Changing a nanobody against a Rhizobium etli restriction endonuclease type 2-like protein

Target sequence, possibly one domain of the protein: MPHAPVPPQRRANARRMRKALTEAELKLWNELRAHRLMGLSFRRQMPIAGYIVDFACPSRRLIVEIDGSQHALAPNVPYDPIRTQRLQADGWTVLRFWNDDILRDIDNVCSHIIRIIGKDLP

Starting nanobody: QVQLQESGGGTVQPGGSLKLSCSAAPEIFSAVLSMGWFRQAPGQEREFVAGITMIGGRTYYADSVKGRFTISRDNAMNAVYLQMNSVKAEDTAVYYCAADFSSGGGLSPDDYAYWGQGTQVTVSS

Modelled complex:
């Protein structure tokens, strides 16, 4: 049987999720653009290994991704551990931050990025 | 190697309290984005208990433990804790600490790349 159209409450949830991700994306971009973070060049929506990543710093082989909240009730953007593994196999360090952390704790997000860039991890 | 060390397991009476700890080397702890606790009873899948994002210390709980368990972090000791209060028989399980460097965590075991060996918690009269 054909499925009914998406219910109004489910559509409203999807719109709220997209708005929160868009806000987080813009907020993080404001910190990364124009060499604002450690003088590094970040790019938005960059194709890497068959994926379009949210932000990338090619000189450090760093990818920064924004995830939807774990508290979302609908599986809008399922977590994809294969995506992270494939990006890492292509030689990239991948950091994924929750949109809520970007919206509420942007300074801590930026501090973590700086820490990772400045460290030799095992 | 990334090594997570759980401690604090043991036997506790129903309604009692127990505090679990999970520690890592300072250089590992400063680089993780997420830590969490999972548990596994015999014959069951590992299930999410509590998690914390290392950015801002935001905490998340399974419905079954909300209001009874508290996850917290101690940056000086390079550790996270699970304070278990008002424990019930169904809380009996092996508790595992989990961590990830690439993400702020999740509700699935697949969201975490690194795991401790587990510590047994037994709730019995």
């Amino acid at each position: 049987m054909p499925h009914a159209p998406v219910p109004p409450q489910r559509r409203a949830n999807a719109r709220r999720m997209r708005k929160a991700l868009t806000e987080a994306e813009l907020k993080l971009w404001n910190e990364l653009r124009a060499h604002r973070l450690m003088g590094l060049s970040f790019r938005r929506q960059m194709p890497i290994a068959g994926y379009i990543v949210d932000f990338a710093c090619p000189s450090r082989r760093l990818i920064v991704e924004i995830d939807g909240s774990q508290h979302a009730l609908a599986p809008n953007v399922p977590y994809d551990p294969i995506r992270t593994q494939r990006l890492q196999a292509d030689g990239w360090t991948v950091l994924r931050f929750w949109n809520d952390d970007i919206l509420r704790d942007i300074d801590n997000v930026c501090s973590h990025i700086i820490r990772i860039i400045g460290k030799d991890l095992p | 190697q990334v090594q997570l060390q759980e401690s604090g397991g043991g036997t506790v009476q129903p309604g009692g309290s127990l505090k679990l700890s999970c520690s890592a080397a300072p250089e590992i702890f400063s680089a993780v984005l997420s830590m969490g606790w999972f548990r596994q009873a015999p014959g069951q899948e590992r299930e999410f208990v509590a998690g914390i994002t290392m950015i801002g210390g935001r905490t998340y709980y399974a419905d079954s433990v909300k209001g009874r368990f508290t996850i917290s972090r101690d940056n000086a000791m390079n550790a996270v804790y699970l304070q278990m209060n008002s424990v019930k028989a169904e809380d009996t399980a092996v508790y595992y600490c989990a961590a990830d460097f690439s993400s702020g965590g999740g509700l699935s075991p697949d969201d975490y790349a690194y795991w401790g060996q587990g510590t047994q918690v037994t709730v019995s009269s």

The site spans a target strand around Arg96 and Trp98 and helical residues including Asp101 and His112. The binder meets it with its loops CDR1, CDR2 and CDR3, numbered sequentially along the chain rather than by an antibody scheme. Every structure and outcome here is computed, and none comes from a binding measurement. All changes are made in the binder.

Trial 1. What follows from changing threonine 53 to isoleucine, tyrosine 60 to leucine and serine 103 to threonine? Ser103 in CDR3 packs on target Arg96. In CDR2, Thr53 grazes target Trp98 and Asp101, and Tyr60 has no lasting contact. Result: Predicted binding is greatly reduced, with no reliable pose. Threonine's extra methyl may crowd the strand, but any of the changes could be responsible.

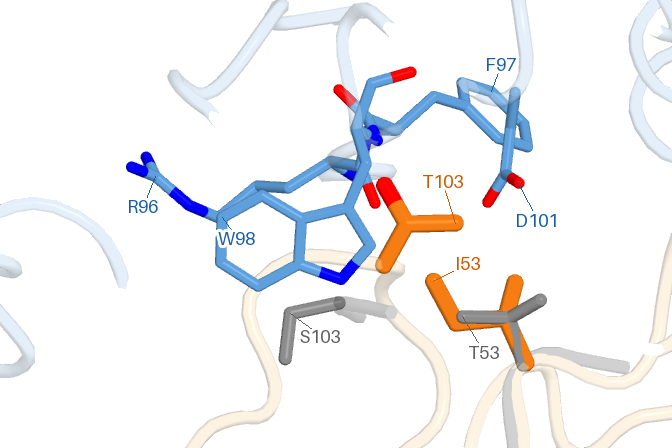
Serine 103 to threonine and threonine 53 to isoleucine, overlaid on the earlier pose near target Arg96 and Trp98, with old side chains gray, new ones orange and target residues blue. Only one of the repeated predictions is pictured each time, with dashes for its possible hydrogen bonds; the discussion ignores those that don't recur across predictions.

Trial 2. How does the design fare with alanine 31 to histidine and glycine 56 to histidine? Ala31 in CDR1 rests on target Leu121, and Gly56 in CDR2 brushes target Asp105 and Asn108. Result: The predicted effect is strongly negative, and the pose is uncertain. One or both positions may lack room for a ring.

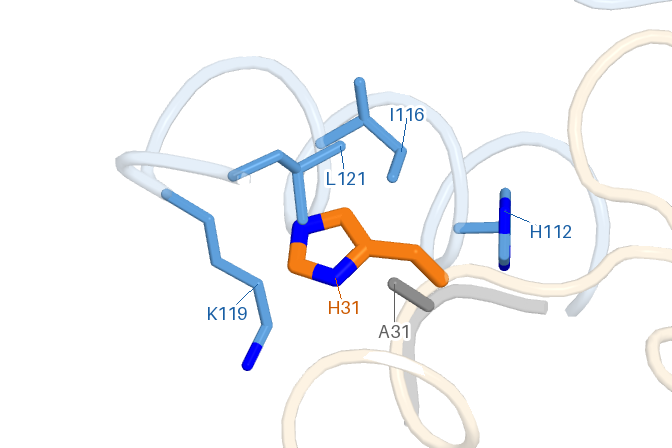
Alanine 31 to histidine, overlaid on the earlier pose near target His112 and Leu121.

Trial 3. What happens with glycine 104 to arginine and aspartate 111 to glutamate, both in CDR3? The Gly104 backbone hydrogen-bonds to target Trp98, and Asp111 just reaches target Tyr79. Result: Predicted binding is essentially unchanged, so the starting design remains the running best. Arg104 packs on target Arg96 and Trp98 and forms a salt bridge with Asp67, while Glu111 packs on target Tyr79. Binder Ser102 loses its hydrogen bond to target Val94, perhaps offsetting these gains.

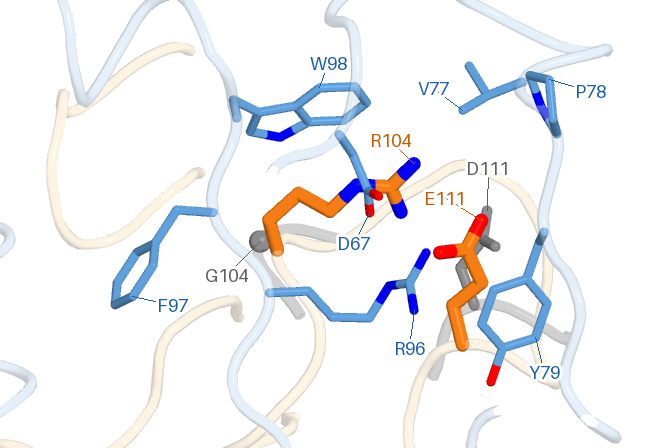
Glycine 104 to arginine and aspartate 111 to glutamate, with target Asp67, Tyr79 and Trp98.

Trial 4. What about alanine 31 to glycine, threonine 53 to glycine and isoleucine 55 to glutamine? Ala31 touches target Leu121, and Thr53 skims target Trp98 and Asp101. Ile55 in CDR2 packs on target Phe97, Asp101, Asn108, Val109 and His112. Result: Predicted binding falls sharply, and no dependable pose emerges. Polar glutamine may suit the greasy Phe97 and Val109 poorly, and the glycines may loosen the loops.

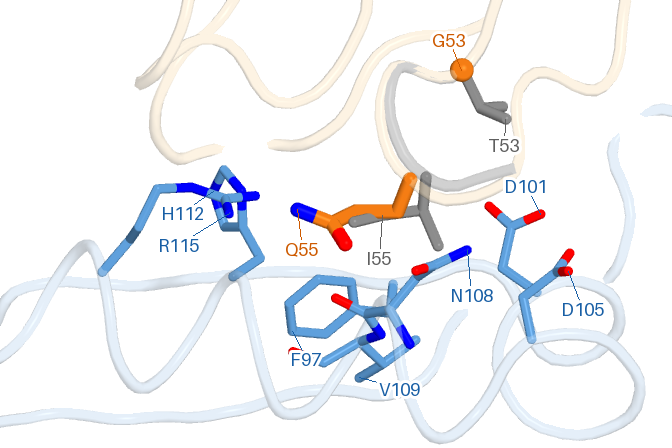
Isoleucine 55 to glutamine and threonine 53 to glycine, overlaid on the earlier pose near target Phe97 and Val109.

Trial 5. What comes of isoleucine 28 to tyrosine, glycine 56 to histidine and tyrosine 60 to isoleucine? Ile28 in CDR1 and Tyr60 lack stable target contacts, while Gly56 brushes target Asp105 and Asn108. Result: The predicted effect is strongly negative, with no trustworthy pose. His56 recurs from trial 2 and may be too bulky, although Tyr60 was also replaced in trial 1.

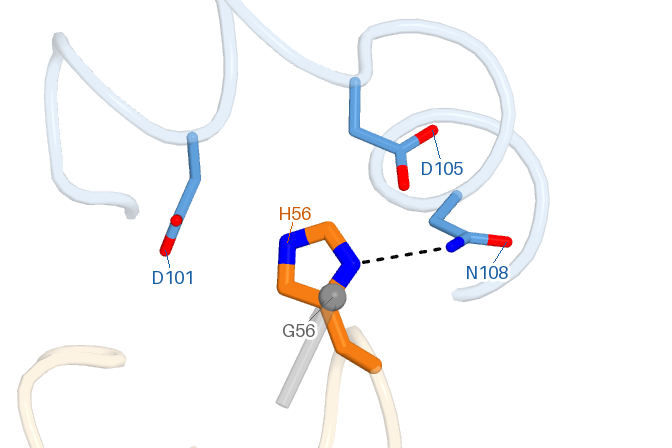
Glycine 56 to histidine, near target Asp105 and Asn108.

Trial 6. How do isoleucine 55 to threonine and phenylalanine 101 to tyrosine perform? Ile55 sits against the target patch around Phe97 and Val109, and Phe101 in CDR3 grazes target Val94 and Leu95. Result: Predicted binding is much reduced, and the binder cannot be placed reliably. Both changes bring a hydroxyl toward nonpolar surface, a possible cost.

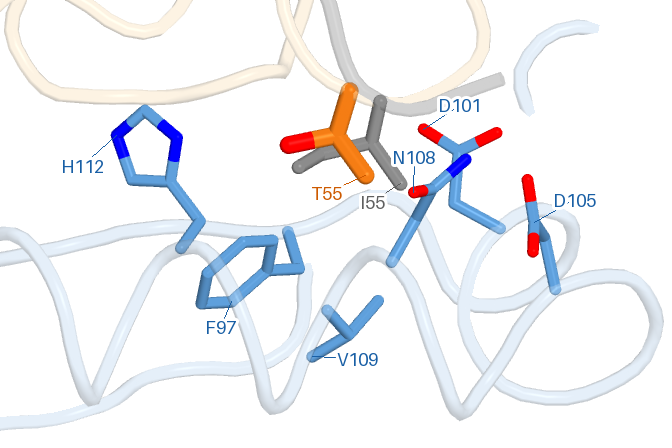
Isoleucine 55 to threonine, with target Phe97, Val109 and His112.

Trial 7. What follows from serine 30 to aspartate, phenylalanine 101 to leucine and glycine 104 to arginine? Ser30 in CDR1 hydrogen-bonds to target Lys119 and, through its backbone, Arg115. Phe101 grazes target Val94 and Leu95, and Gly104 bonds to target Trp98. Result: Predicted binding is improved, and this becomes the running best. The pose shifts, with Asp30 forming a salt bridge to target Lys119 and Arg104 packing on target Tyr79 and Trp98. Leu101 packs on target Leu121, and binder Leu101 and Ser103 replace Ser102 in pairing backbones with target Arg96. Charge matching and closer strand pairing probably help, though no change is isolated.

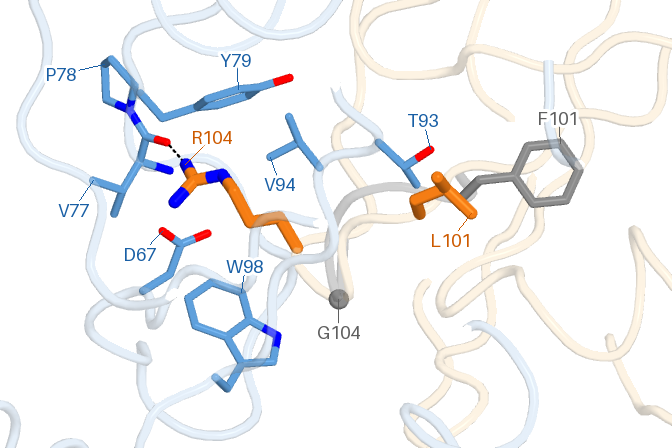
Glycine 104 to arginine and phenylalanine 101 to leucine, with target Tyr79, Val94 and Trp98.

Trial 8. What happens with serine 102 to alanine and tyrosine 114 to histidine, both in CDR3? Ser102 packs on target Arg96, and Tyr114 lightly touches target Pro122. Result: The predicted effect is negative. Ala102 only skims Arg96, and His114 loses contact. Binder Leu101 and Ser103 lose hydrogen bonds to the target backbone, suggesting looser strand pairing.

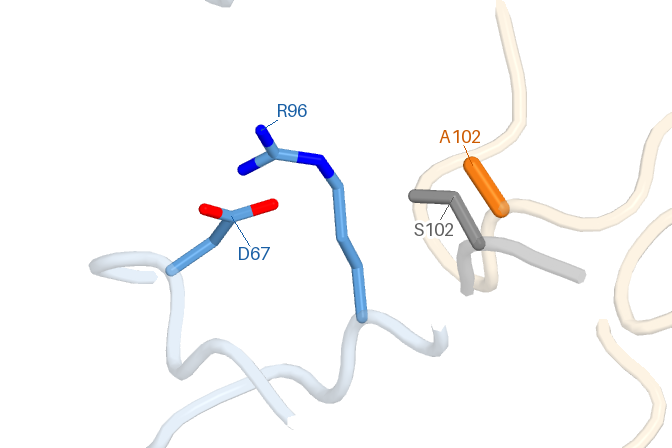
Serine 102 to alanine, with target Asp67 and Arg96.

Trial 9. What about isoleucine 55 to asparagine and tyrosine 114 to leucine? Ile55 packs around target Phe97 and Val109, and Tyr114 brushes target Pro122. Result: Predicted binding drops steeply, leaving no credible pose. Glutamine, threonine and asparagine at 55 all accompany large losses, suggesting a need for hydrophobic packing, though none is tested alone.

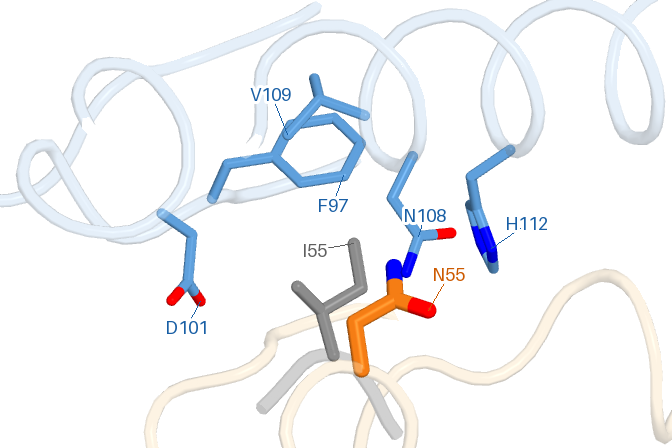
Isoleucine 55 to asparagine, overlaid on the earlier pose near target Phe97 and Val109.

Trial 10. How does the design fare with glutamate 27 to arginine and serine 103 to lysine? Glu27 in CDR1 grazes target Lys119 and Leu121, while Ser103 hydrogen-bonds to target Arg96 and Trp98. Result: The predicted effect is strongly negative, and the pose is unresolved. Like threonine earlier, lysine may be too large at 103, and Arg27 could repel target Lys119.

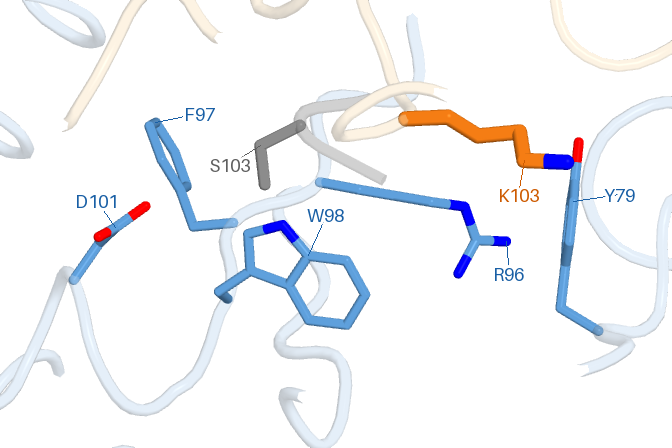
Serine 103 to lysine, overlaid on the earlier pose near target Arg96 and Trp98.

Trial 11. What comes of glycine 105 to proline and aspartate 111 to glutamate, both in CDR3? Gly105 skims target Pro75, and Asp111 skims target Tyr79. Result: Predicted binding is improved, and both changes join the running best. The longer Glu111 packs on Tyr79, while Pro105 only brushes target Leu73. Since Glu111 made the same contact in trial 3 without a net gain, loop stiffening by proline may contribute.

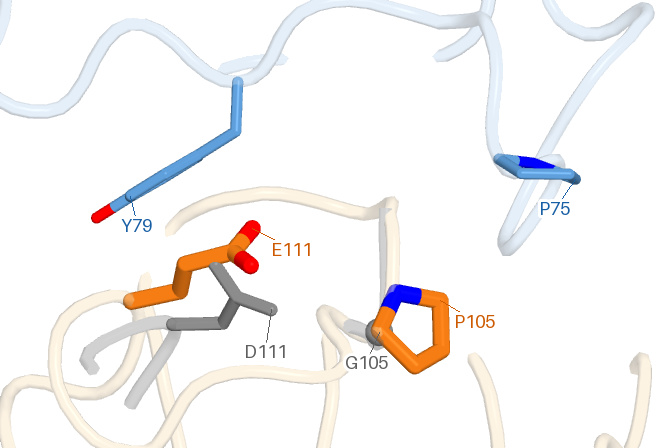
Aspartate 111 to glutamate and glycine 105 to proline, with target Pro75 and Tyr79.

Trial 12. How do arginine 104 to isoleucine and tyrosine 114 to arginine perform? Arg104 packs on target Trp98, and Tyr114 now packs on target Pro122. Result: The predicted effect is negative. Ile104 packs on target Trp98 and Asp67, but Arg114 hardly reaches Pro122. Losing the tyrosine ring may matter, as may putting a nonpolar group beside acidic Asp67.

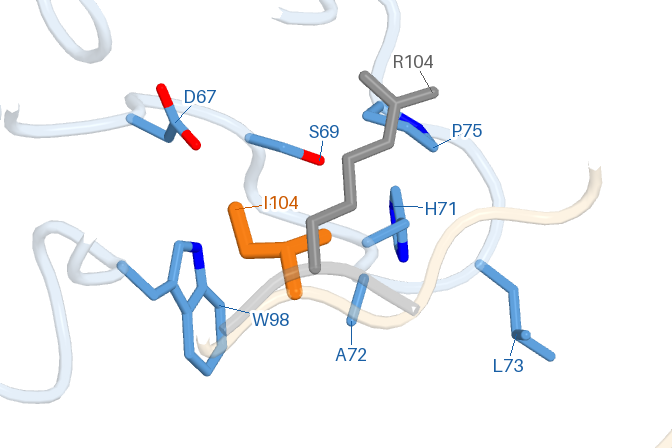
Arginine 104 to isoleucine, with target Asp67 and Trp98.

Trial 13. What follows from alanine 31 to isoleucine, serine 34 to glutamine and leucine 107 to threonine? Ala31 packs on target Ile116 and Leu121, its backbone bonding to His112. Ser34 in CDR1 has no lasting contact, and Leu107 in CDR3 packs on target Leu73. Result: Predicted binding is reduced. The pose shifts, Ile31 only grazes the target, and neither Gln34 nor Thr107 holds a contact. Binder Leu101 loses its backbone bond to target Arg96, perhaps because the bulkier Ile31 displaces the binder.

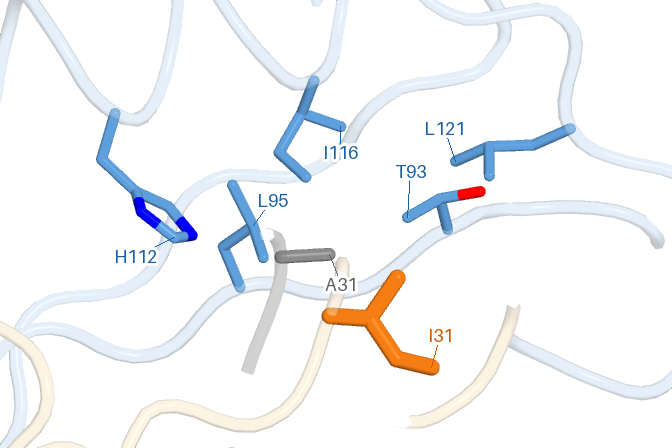
Alanine 31 to isoleucine, with target Leu95, Ile116 and Leu121.

Trial 14. What happens with alanine 31 to isoleucine and glycine 106 to alanine? Ala31 nestles against target Ile116 and Leu121, and Gly106 in CDR3 brushes target Leu73. Result: The predicted effect is strongly negative. In a shifted pose, Ile31 merely skims target Thr93 and Leu95, and Ala106 has no stable contact. Binder Ile28 and Glu111 also lose their packing, again suggesting displacement by Ile31.

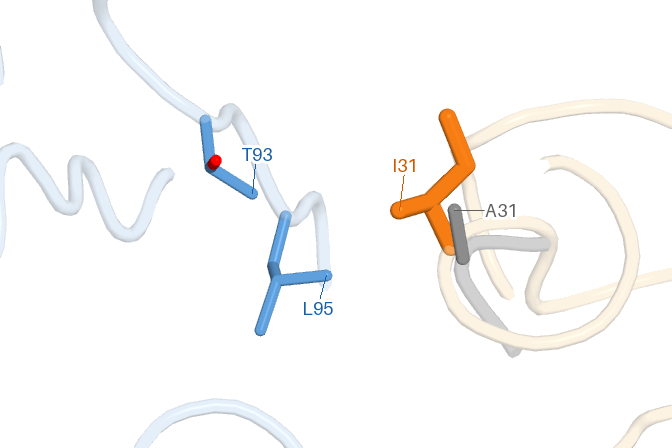
Alanine 31 to isoleucine, with the old binder overlaid on the new pose near target Thr93 and Leu95.

Trial 15. What about alanine 31 to isoleucine with leucine 107 to threonine? Ala31 lies on target Ile116 and Leu121, and Leu107 on target Leu73. Result: Predicted binding is greatly reduced. The pose moves, neither new residue keeps a contact, and binder Ile55 leaves target Val109. Larger and smaller replacements at 31 all accompany losses, so alanine's size probably fits best. The contacts do not clearly explain why trial 13, with Gln34 added, loses less.

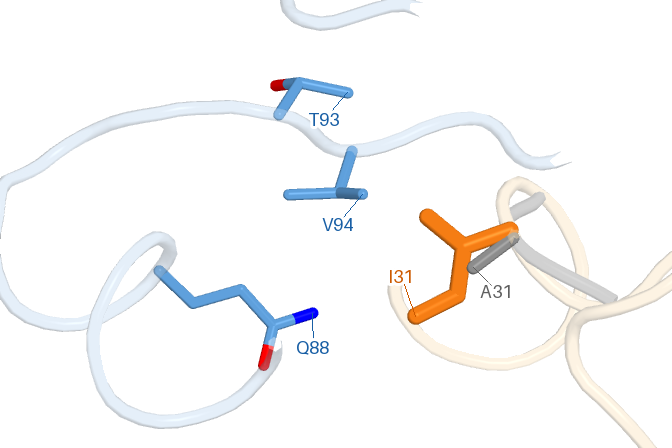
Alanine 31 to isoleucine, with the old binder overlaid on the new pose near target Gln88, Thr93 and Val94.

Trial 16. What comes of methionine 54 to serine in CDR2 and alanine 113 to glutamine in CDR3? Neither old residue has a lasting target contact. Result: The predicted effect is positive, making this the running best. Gln113 hydrogen-bonds to target Gln88, while Ser54 stays out of contact. Binder Leu101 gains packing on target Ile116, and Ser103 bonds to target Asp101. Glutamine's reach plausibly helps, though Ser54 could act indirectly.

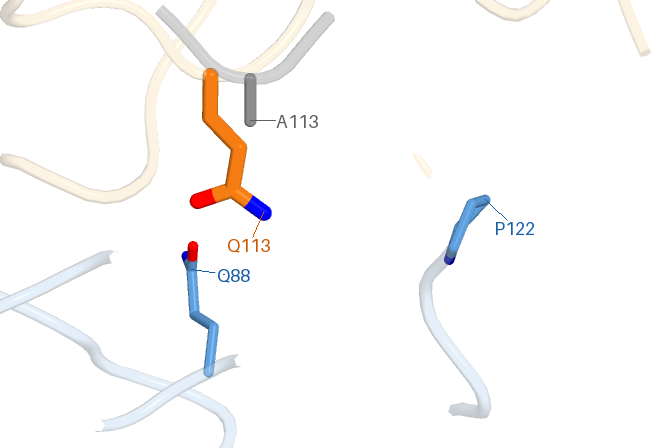
Alanine 113 to glutamine, with target Gln88 and Pro122.

The overall best carries the changes from trials 7, 11 and 16. Its predicted binding is greatly improved over the start, and its interface is modelled with confidence.

Final nanobody: QVQLQESGGGTVQPGGSLKLSCSAAPEIFDAVLSMGWFRQAPGQEREFVAGITSIGGRTYYADSVKGRFTISRDNAMNAVYLQMNSVKAEDTAVYYCAADLSSRPGLSPDEYQYWGQGTQVTVSS

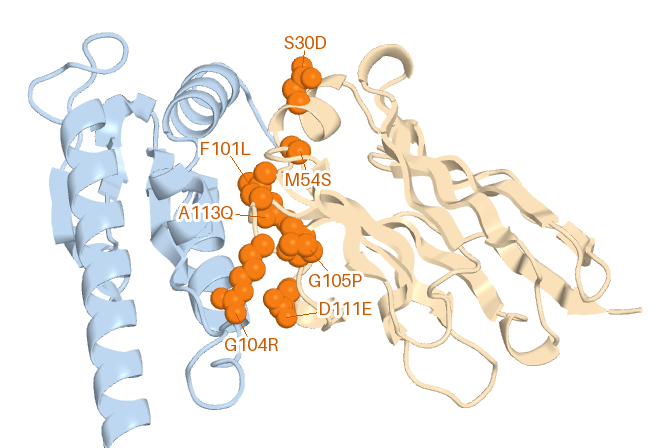
The whole final complex, with the target pale blue, the binder pale orange and side chains that differ from the start as orange spheres.

What does this target want from a binder? The predictions favor a CDR3 paired with the target strand at Arg96, with leucine at 101, small serines at 102 and 103, and arginine at 104 against target Trp98. They favor hydrophobic Ile55 on target Phe97 and Val109, with binder Leu33 also on Phe97, and compact Ala31 against target Ile116 and Leu121. Around this core, binder Asp30 and Arg58 meet opposite charges on target Lys119 and Asp101, Glu111 and Gln113 reach target Tyr79 and Gln88, and Pro105 may steady the loop. With the caution that changes always come in groups, the predictions disfavor polar residues at 55, extra bulk at 31, 56 or 103, and replacing binder Tyr60, Leu107 or Tyr114.